The target is a bacterial DUF3806 domain-containing protein.

Target sequence: MSLKNLTIEELEEKFENFIFNIDDYLESFIDKAEEQGYNLDYSTNSLNDLENYLTKNKIDKDNDDVNDAAAYFGEVVRKNYGGNWICSLDIENNSLYYGKPVIVGHTQPKDLQLSPFDSVLIFVIRPRKNHFLKVVKNHIDPEELDLDEFPTENG

Starting binder sequence: MLIEIFEKIADDVVEEVKRRNGGSPKSNRISYKEAIKLIFRKLKKYKDKIPESLSYQLREGYELLSDDDEEEDAEEIVEEFLNL

A model of the two together, with the target as the first chain:
């Protein structure tokens, strides 16, 4: 179901639930990872351990651990670069993340949003080494899309 | 307004994938990298309508998916990428 089918009130309620429970999600997730020898200490270096945990445990897009991993990744960004969680509700300027919890204020473009949930989903579907570090790098030194690089369509 | 543009692009990508696959109703499959290329080619004529913040979001998706050889249903790719 598309998030665009939910009312703004419903989206805000989902977001408030996430924020209300985030510390419990994080504590439980970090404990599980530590039992397996991973060190999730909120450093950017710990993102390697996050990737290894997700791969080792074969977490897929339907696993509840996706939500915990997203909370963890977002907190790594917030603790190391600043910013706050918001519910993305500006469909005109941020439609790709509309309805999702995002980090904002972590980088120089004030309105640039980072979606930890999308970042984790991409990784679990298509794992690549250093994925989360690449997401961080793209946000700290961001580039705009240059559509002139693409061929003109013949009709 | 921008959502309407994205919906049209999604439809156009799905139709082009069907055309590339010989019109077979059971084959809507395309790689992420080829789908992303199609999306961006179709976006080009709307470049003046893309807000700066969305331009960063689109660039991020391109950077993460443009060399991804995994195949999926075209409709799934465009809905995921454009958040439809």
């Amino acid at each position: 179901m598309s998030l665009k089918n939910l009312t703004i009130e419903e989206l805000e309620e989902k977001f408030e639930n996430f924020i209300f429970n985030i510390d419990d999600y994080l504590e439980s997730f970090i404990d599980k990872a530590e039992e397996q020898g991973y060190n999730l200490d909120y450093s950017t270096n710990s993102l390697n351990d996050l990737e290894n945990y997700l791969t080792k445990n074969k977490i897929d897009k339907d696993n509840d651990d996706v939500n915990d991993a997203a909370a963890y990744f977002g907190e790594v960004v917030r603790k190391n670069y600043g910013g706050n969680w918001i519910c993305s509700l500006d469909i005109e300027n941020n439609s790709l993340y509309y309805g999702k919890p995002v980090i904002v204020g972590h980088t120089q473009p004030k309105d640039l949003q980072l979606s930890p949930f999308d970042s984790v989903l991409i990784f679990v579907i298509r794992p690549r080494k250093n994925h989360f570090l690449k997401v961080v790098k793209n946000h700290i030194d961001p580039e705009e899309l240059d559509l002139d690089e693409f061929p003109t369509e013949n009709g | 307004m921008l959502i309407e543009i994205f919906e049209k692009i999604a439809d156009d990508v799905v139709e082009e994938v069907k055309r590339r696959n010989g019109g077979s109703p059971k084959s809507n499959r395309i790689s992420y990298k080829e789908a992303i290329k199609l999306i961006f080619r179709k976006l080009k004529k709307y470049k003046d309508k893309i807000p700066e913040s969305l331009s960063y979001q689109l660039r991020e998706g391109y950077e993460l998916l443009s060399d991804d050889d995994e195949e999926e249903d075209a409709e799934e790719i465009v809905e995921e990428f454009l958040n439809l």

All structures here are computed models of the binder with its target, and the outcomes drawn from them are predictions rather than measurements.

## Design 1

The starting binder is the first template, the best design so far on which replacements are made. Its L54, in helix 3, rests against target L96 and shares a backbone hydrogen bond with N93. Binder R59 lies along target E143, E144 and L145, forming salt bridges with E143 and E149. How does L54S+R59V fare?

It underperforms the template by a wide margin in silico. The model cannot place it reliably, so its contacts are unknown. Serine gives up nonpolar surface and valine removes a positive charge beside an acidic loop, and either loss could be responsible.

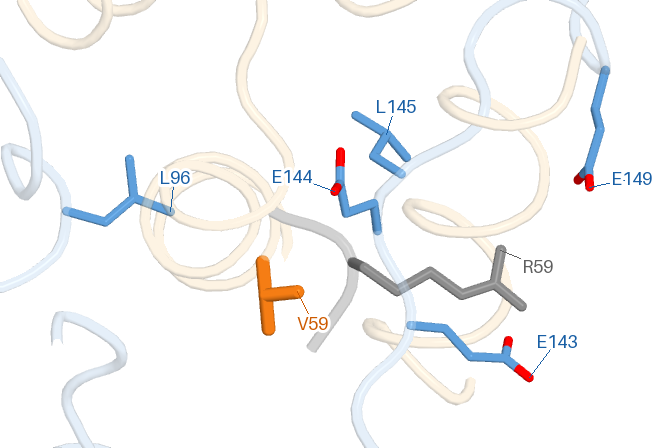
R59V is overlaid on the template's pose near target E143, E144, L145 and E149, with the old side chain gray, the new one orange and target residues blue. Here and below, any dashes link polar atoms that lie close in one sampled model; some don't hold up in repeat predictions, and the text doesn't count them.

## Design 2

Binder R59 pairs with the target's glutamates, while L65, further along helix 3, only grazes target I122 and R126. What does R59N+L65E do?

This design falls far short of the template in silico and has no dependable binding mode. Asparagine is polar but short and neutral, so lost salt bridges are a plausible cause, although L65E may contribute.

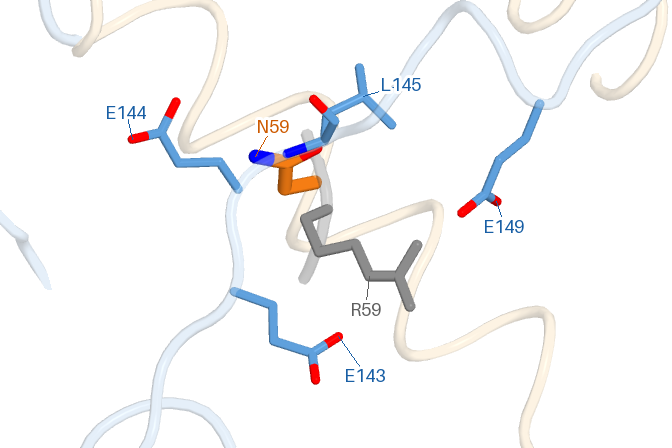
R59N is overlaid on the template's pose beside target E143, E144, L145 and E149.

## Design 3

In helix 2, binder K44 touches target L147 and hydrogen bonds to T152 and the F150 backbone. Binder Y62, in helix 3, leans on F150. What follows from K44L+Y62T?

In silico, the pair underperforms badly, leaving the binder's position uncertain. Leucine's side chain cannot donate hydrogen bonds and threonine offers much less surface than tyrosine, so both replacements may loosen the hold around target F150.

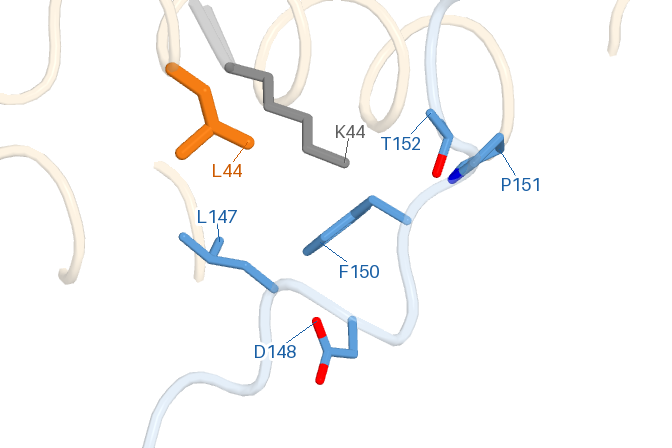
K44L is shown with target L147, D148, F150, P151 and T152.

## Design 4

Binder Y62 meets the ring of target F150, and L82, in helix 4, brushes target L96. How does Y62L+L82V compare with the template?

It underperforms in silico, and no trustworthy complex emerges. Leucine is hydrophobic but may be a poor substitute for a broad aromatic face against F150. An effect of L82V cannot be excluded.

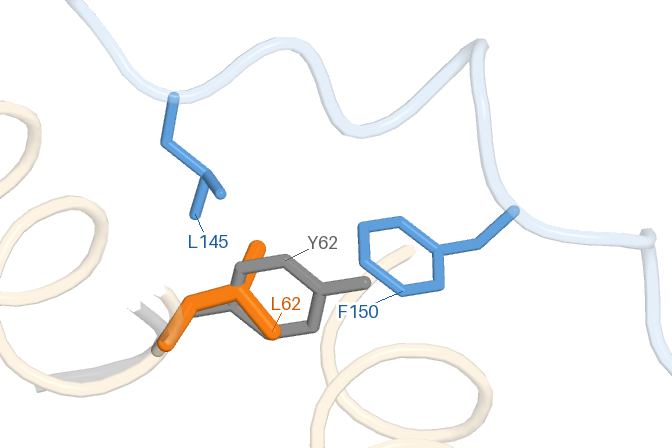
Y62L appears beside target L145 and F150.

## Design 5

Binder K44 hydrogen bonds to the target at F150 and T152, while E63 in helix 3 sits near the like charge of target E143. What happens with K44W+E63Q?

The design underperforms in silico, with its docking unresolved. Glutamine should relieve charge repulsion, but any benefit may be outweighed by exchanging a flexible, positive lysine for a rigid, neutral tryptophan.

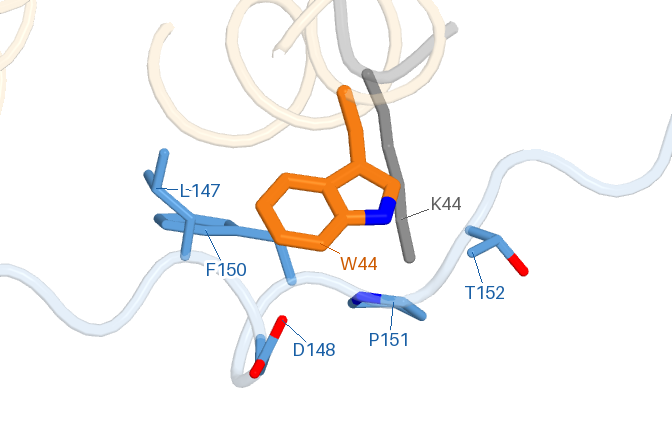
K44W is shown among target L147, D148, F150, P151 and T152.

## Design 6

Binder R41, in helix 2, lies against target P151. Binder L65 skims target I122 and R126, and loop residue D68 forms a salt bridge with R126. What is the result of R41F+L65N+D68W?

A large drop follows in silico, and the model settles on no convincing arrangement. Tryptophan cannot reproduce the aspartate's charge pairing, which is one possible reason, but the replacements cannot be judged separately.

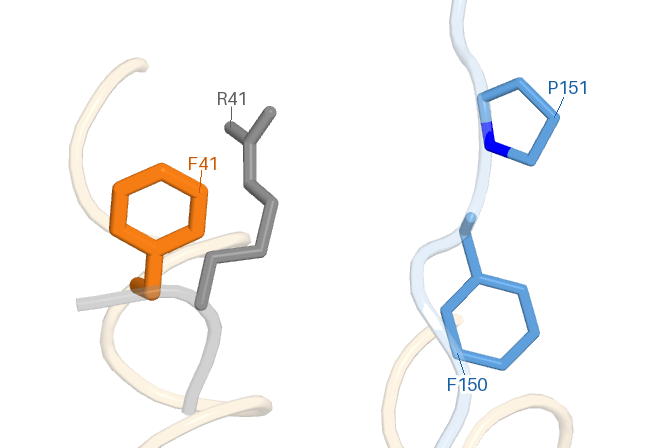
R41F is drawn with target F150 and P151.

## Design 7

In helix 3, binder L58 nestles against target L96 and L145, and Y62 against F150. Loop residue D67 holds target R128 through a salt bridge and a backbone hydrogen bond. How does L58M+Y62K+D67W perform?

It underperforms the template in silico and cannot be positioned with confidence. Losing the ring at 62 again accompanies a setback, though the missing charge at 67 or the altered shape at 58 could also matter.

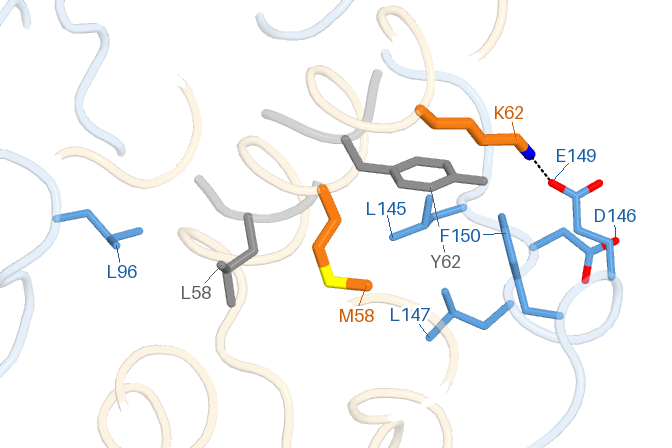
L58M and Y62K are shown with target L96, L145, L147 and F150.

## Design 8

Binder R41 contacts target P151, and L82 makes only glancing contact with target L96. What comes of R41K+L82M?

The design performs on a par with the template in silico, so the template stays. K41 keeps the contact with P151 and reaches target E153, while M82 has no consistent partner. Lysine preserves the charge and much of the length of arginine, which probably explains why it is tolerated.

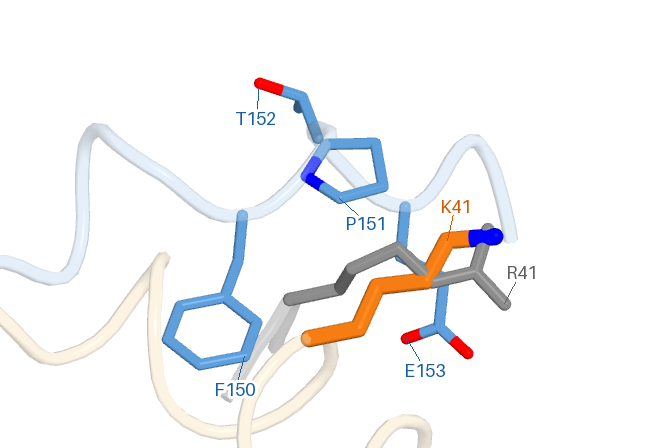
K41 and the arginine it replaces are shown beside target F150, P151, T152 and E153.

## Design 9

Binder I3, in helix 1, sits against target K4 and I91, and K42, in helix 2, forms a salt bridge with target E153. Where does I3R+K42H stand?

It underperforms in silico. R3 finds no lasting contact, H42 only grazes E153, and binder S55 loses its hydrogen bonds to target L145. Arginine probably suits the neighborhood of a lysine and an isoleucine poorly, and mostly neutral histidine is a weak partner for glutamate.

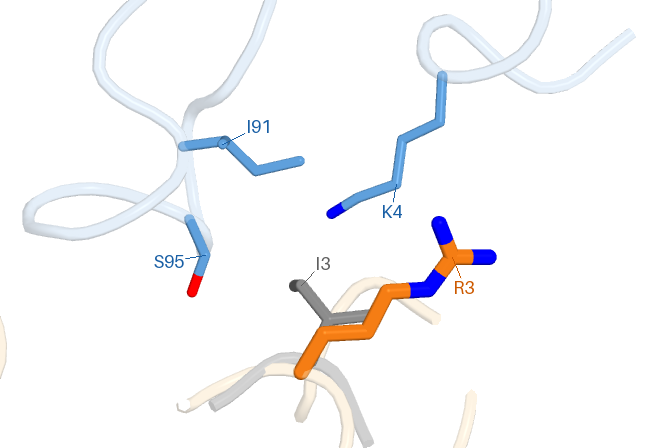
I3R is shown near target K4, I91 and S95.

## Design 10

Binder K47, in helix 2, touches target L147 and pairs with D148, while R59 pairs with target E143 and E149. What is the effect of K47Y+R59V?

The template far outperforms this design in silico, and the model offers no reliable placement for it. Both replacements remove positive charge facing the target's acidic loop, a likely cause of the decline.

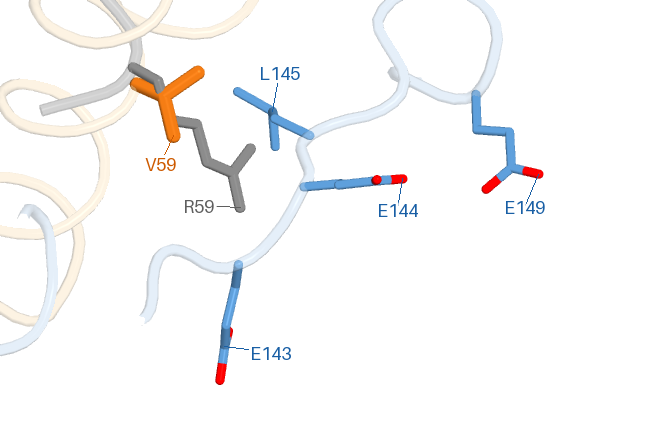
R59V is drawn with target E143, E144, L145 and E149.

## Design 11

In helix 1, binder I3 contacts target K4 and I91, and E16 lies near the like charge of E153. Binder Y56, in helix 3, is cradled by target P109, L112, P142, E143 and E144. How does I3L+E16F+Y56F turn out?

It underperforms heavily in silico, with no well-defined complex. The earlier contacts do not explain why, as I3L and Y56F are conservative and E16F removes a possible repulsion.

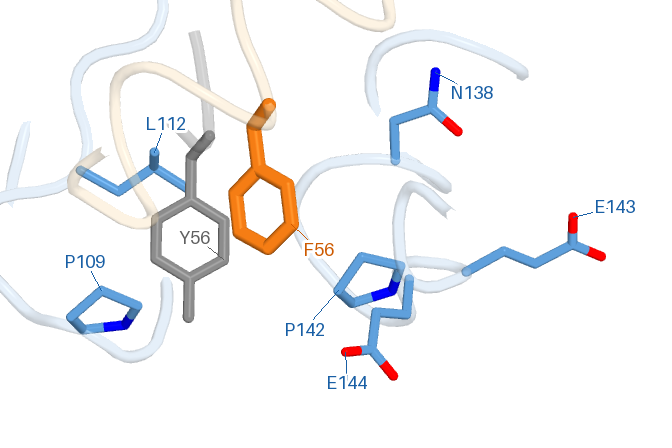
Y56F is shown among target P109, L112, N138, P142, E143 and E144.

## Design 12

Binder K44 hydrogen bonds to target F150 and T152, and E60, in helix 3, to Y97 and H139. Near the binder's C terminus, N83 touches target L96 and hydrogen bonds with K4 and the backbone of S95, L96 and Y98. What does K44R+E60V+N83G bring?

This design outperforms the template in silico and takes its place. R44 keeps the L147 contact and the bond to the F150 backbone, and adds a salt bridge with target D148. V60 rests against target N138 and H139, while G83 only skims L96 and K100.

Arginine's broad, charged tip may help, as may removing a negative charge near an acidic region, but neither is tested alone. The hydrogen bonds of the old E60 and N83 appear dispensable in this combination.

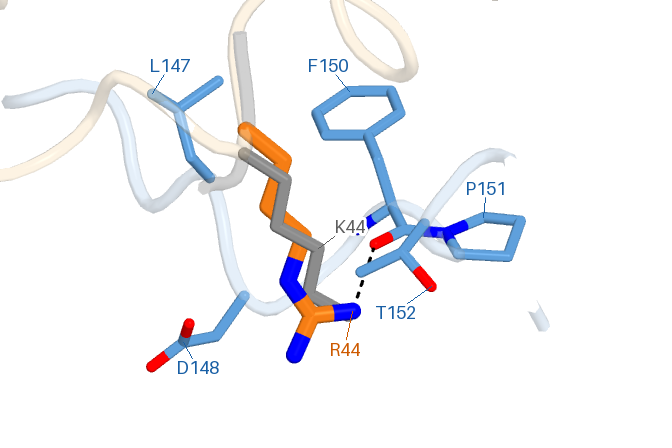
K44R is shown with target L147, D148, F150, P151 and T152.

## Design 13

In the new template, binder K37 in helix 2 brushes target F150. Binder S55, in helix 3, hydrogen bonds to the backbone of target L145. How does K37E+S55K fare?

It outperforms in silico and becomes the template. E37 makes fuller contact with F150, and K55 lies along target E144 while keeping the backbone-to-backbone bond with L145. Lysine may suit these acidic surroundings, although no salt bridge appears and the gain could come from either replacement.

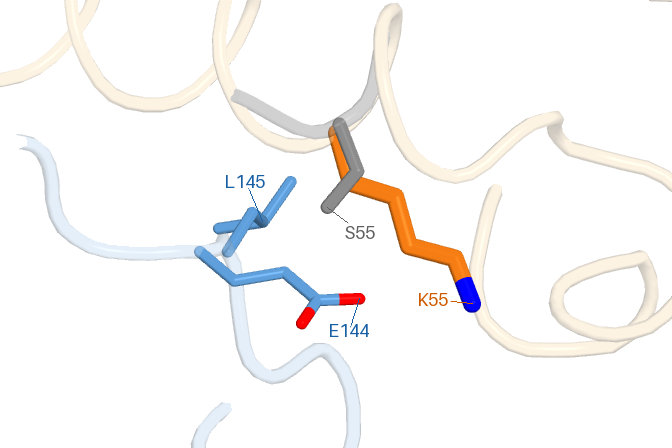
S55K appears beside target E144 and L145.

## Design 14

Binder F40, in helix 2, presses against target L145, L147 and F150. Binder S53, in helix 3, touches target D111. What happens with F40K+S53V?

The design underperforms in silico and is set aside. K40 retains contact only with F150, and binder L43 and R44 also lose touch with target L147. V53 keeps D111 and adds target N94. A long, charged side chain may fit poorly in the hydrophobic patch facing position 40.

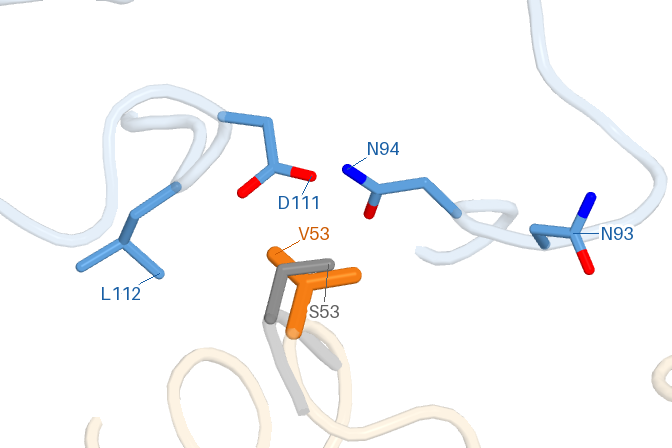
S53V is shown with target N93, N94, D111 and L112.

## Design 15

The template still has binder F40 against target L145, L147 and F150, and S53 against D111. What does F40G+S53V do?

It outperforms the template by a large margin in silico and is carried forward. G40 makes only faint contact with L147 and F150, while V53 meets target N94, D111 and L112. Binder R44 gains a hydrogen bond to the D148 backbone, and E7 a salt bridge with target K4.

Design 14 also carries S53V, so the difference between them comes from glycine versus lysine at 40. Having no side chain there may let the target's loop settle better than it does beside lysine or phenylalanine. The contribution of valine itself remains unknown.

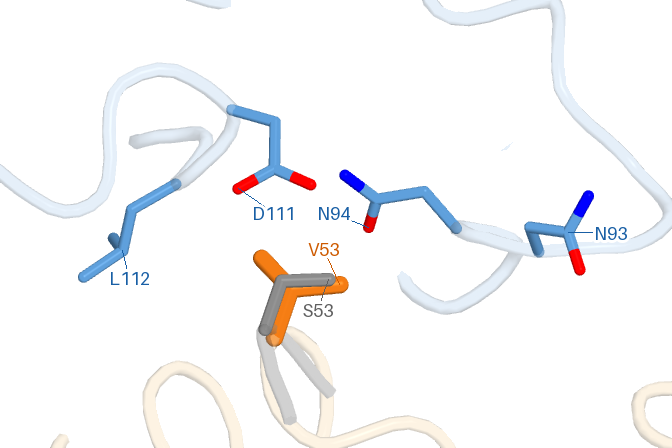
S53V is drawn among target N93, N94, D111 and L112.

## Design 16

Binder R44 now pairs with target D148, touches L147 and T152, and hydrogen bonds to the backbone of D148 and F150. Binder R59 pairs with target E143 and bonds to the E144 backbone. How does R44Q+R59A compare?

In silico, it underperforms sharply. Q44 still touches target L147 and F150, and A59 touches E144 and L145, but their salt bridges and hydrogen bonds are gone. Nonpolar contact alone seems insufficient along this acidic loop.

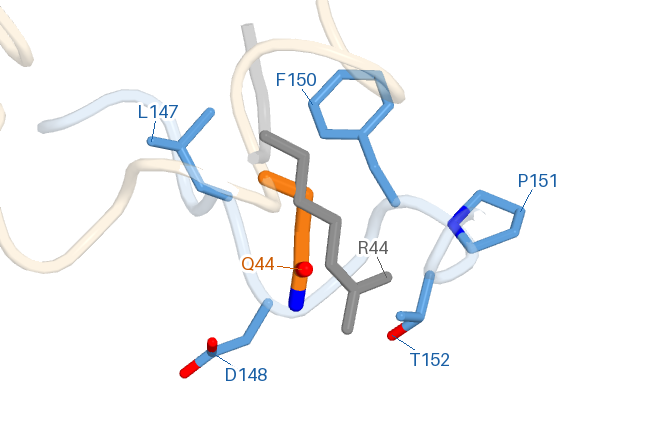
R44Q is shown with target L147, D148, F150, P151 and T152.

## The resulting binder

Design 15 is the best overall and far outperforms the starting binder in silico. It carries K37E+F40G+K44R+S53V+S55K+E60V+N83G.

Its sequence is: MLIEIFEKIADDVVEEVKRRNGGSPKSNRISYKEAIELIGRKLRKYKDKIPEVLKYQLRVGYELLSDDDEEEDAEEIVEEFLGL

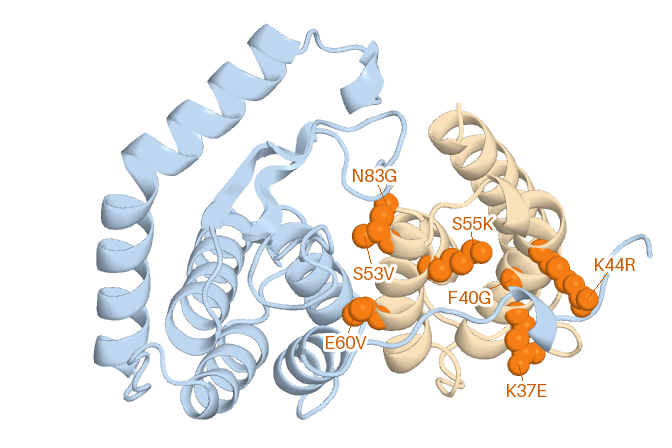
The whole complex shows the target in pale blue and the binder in pale orange, with side chains that differ from the start as orange spheres.

The predictions favor a binder whose helices 2 and 3 meet the target loop from E143 to E153 with long, positive side chains. Binder R44 and K47 pair with target D148, R59 with E143, and K42 with E153, while K55 lies beside E144. Every design with a neutral residue at 44 or 59 underperforms, though always alongside other replacements.

The favored model also has nonpolar contacts, with binder I3 against target I91, L58 against L96 and L145, Y56 against P109, L112 and P142, and an aromatic Y62 against F150. Valine is accommodated at 53 and 60, and binder D68 supplies a negative partner for target R126 and R128.

At position 40, the predictions prefer glycine to lysine, even though glycine gives up most of the original phenylalanine's contacts. They argue against that lysine, against losing the ring at 62, and above all against removing positive charge opposite the target's acidic loop.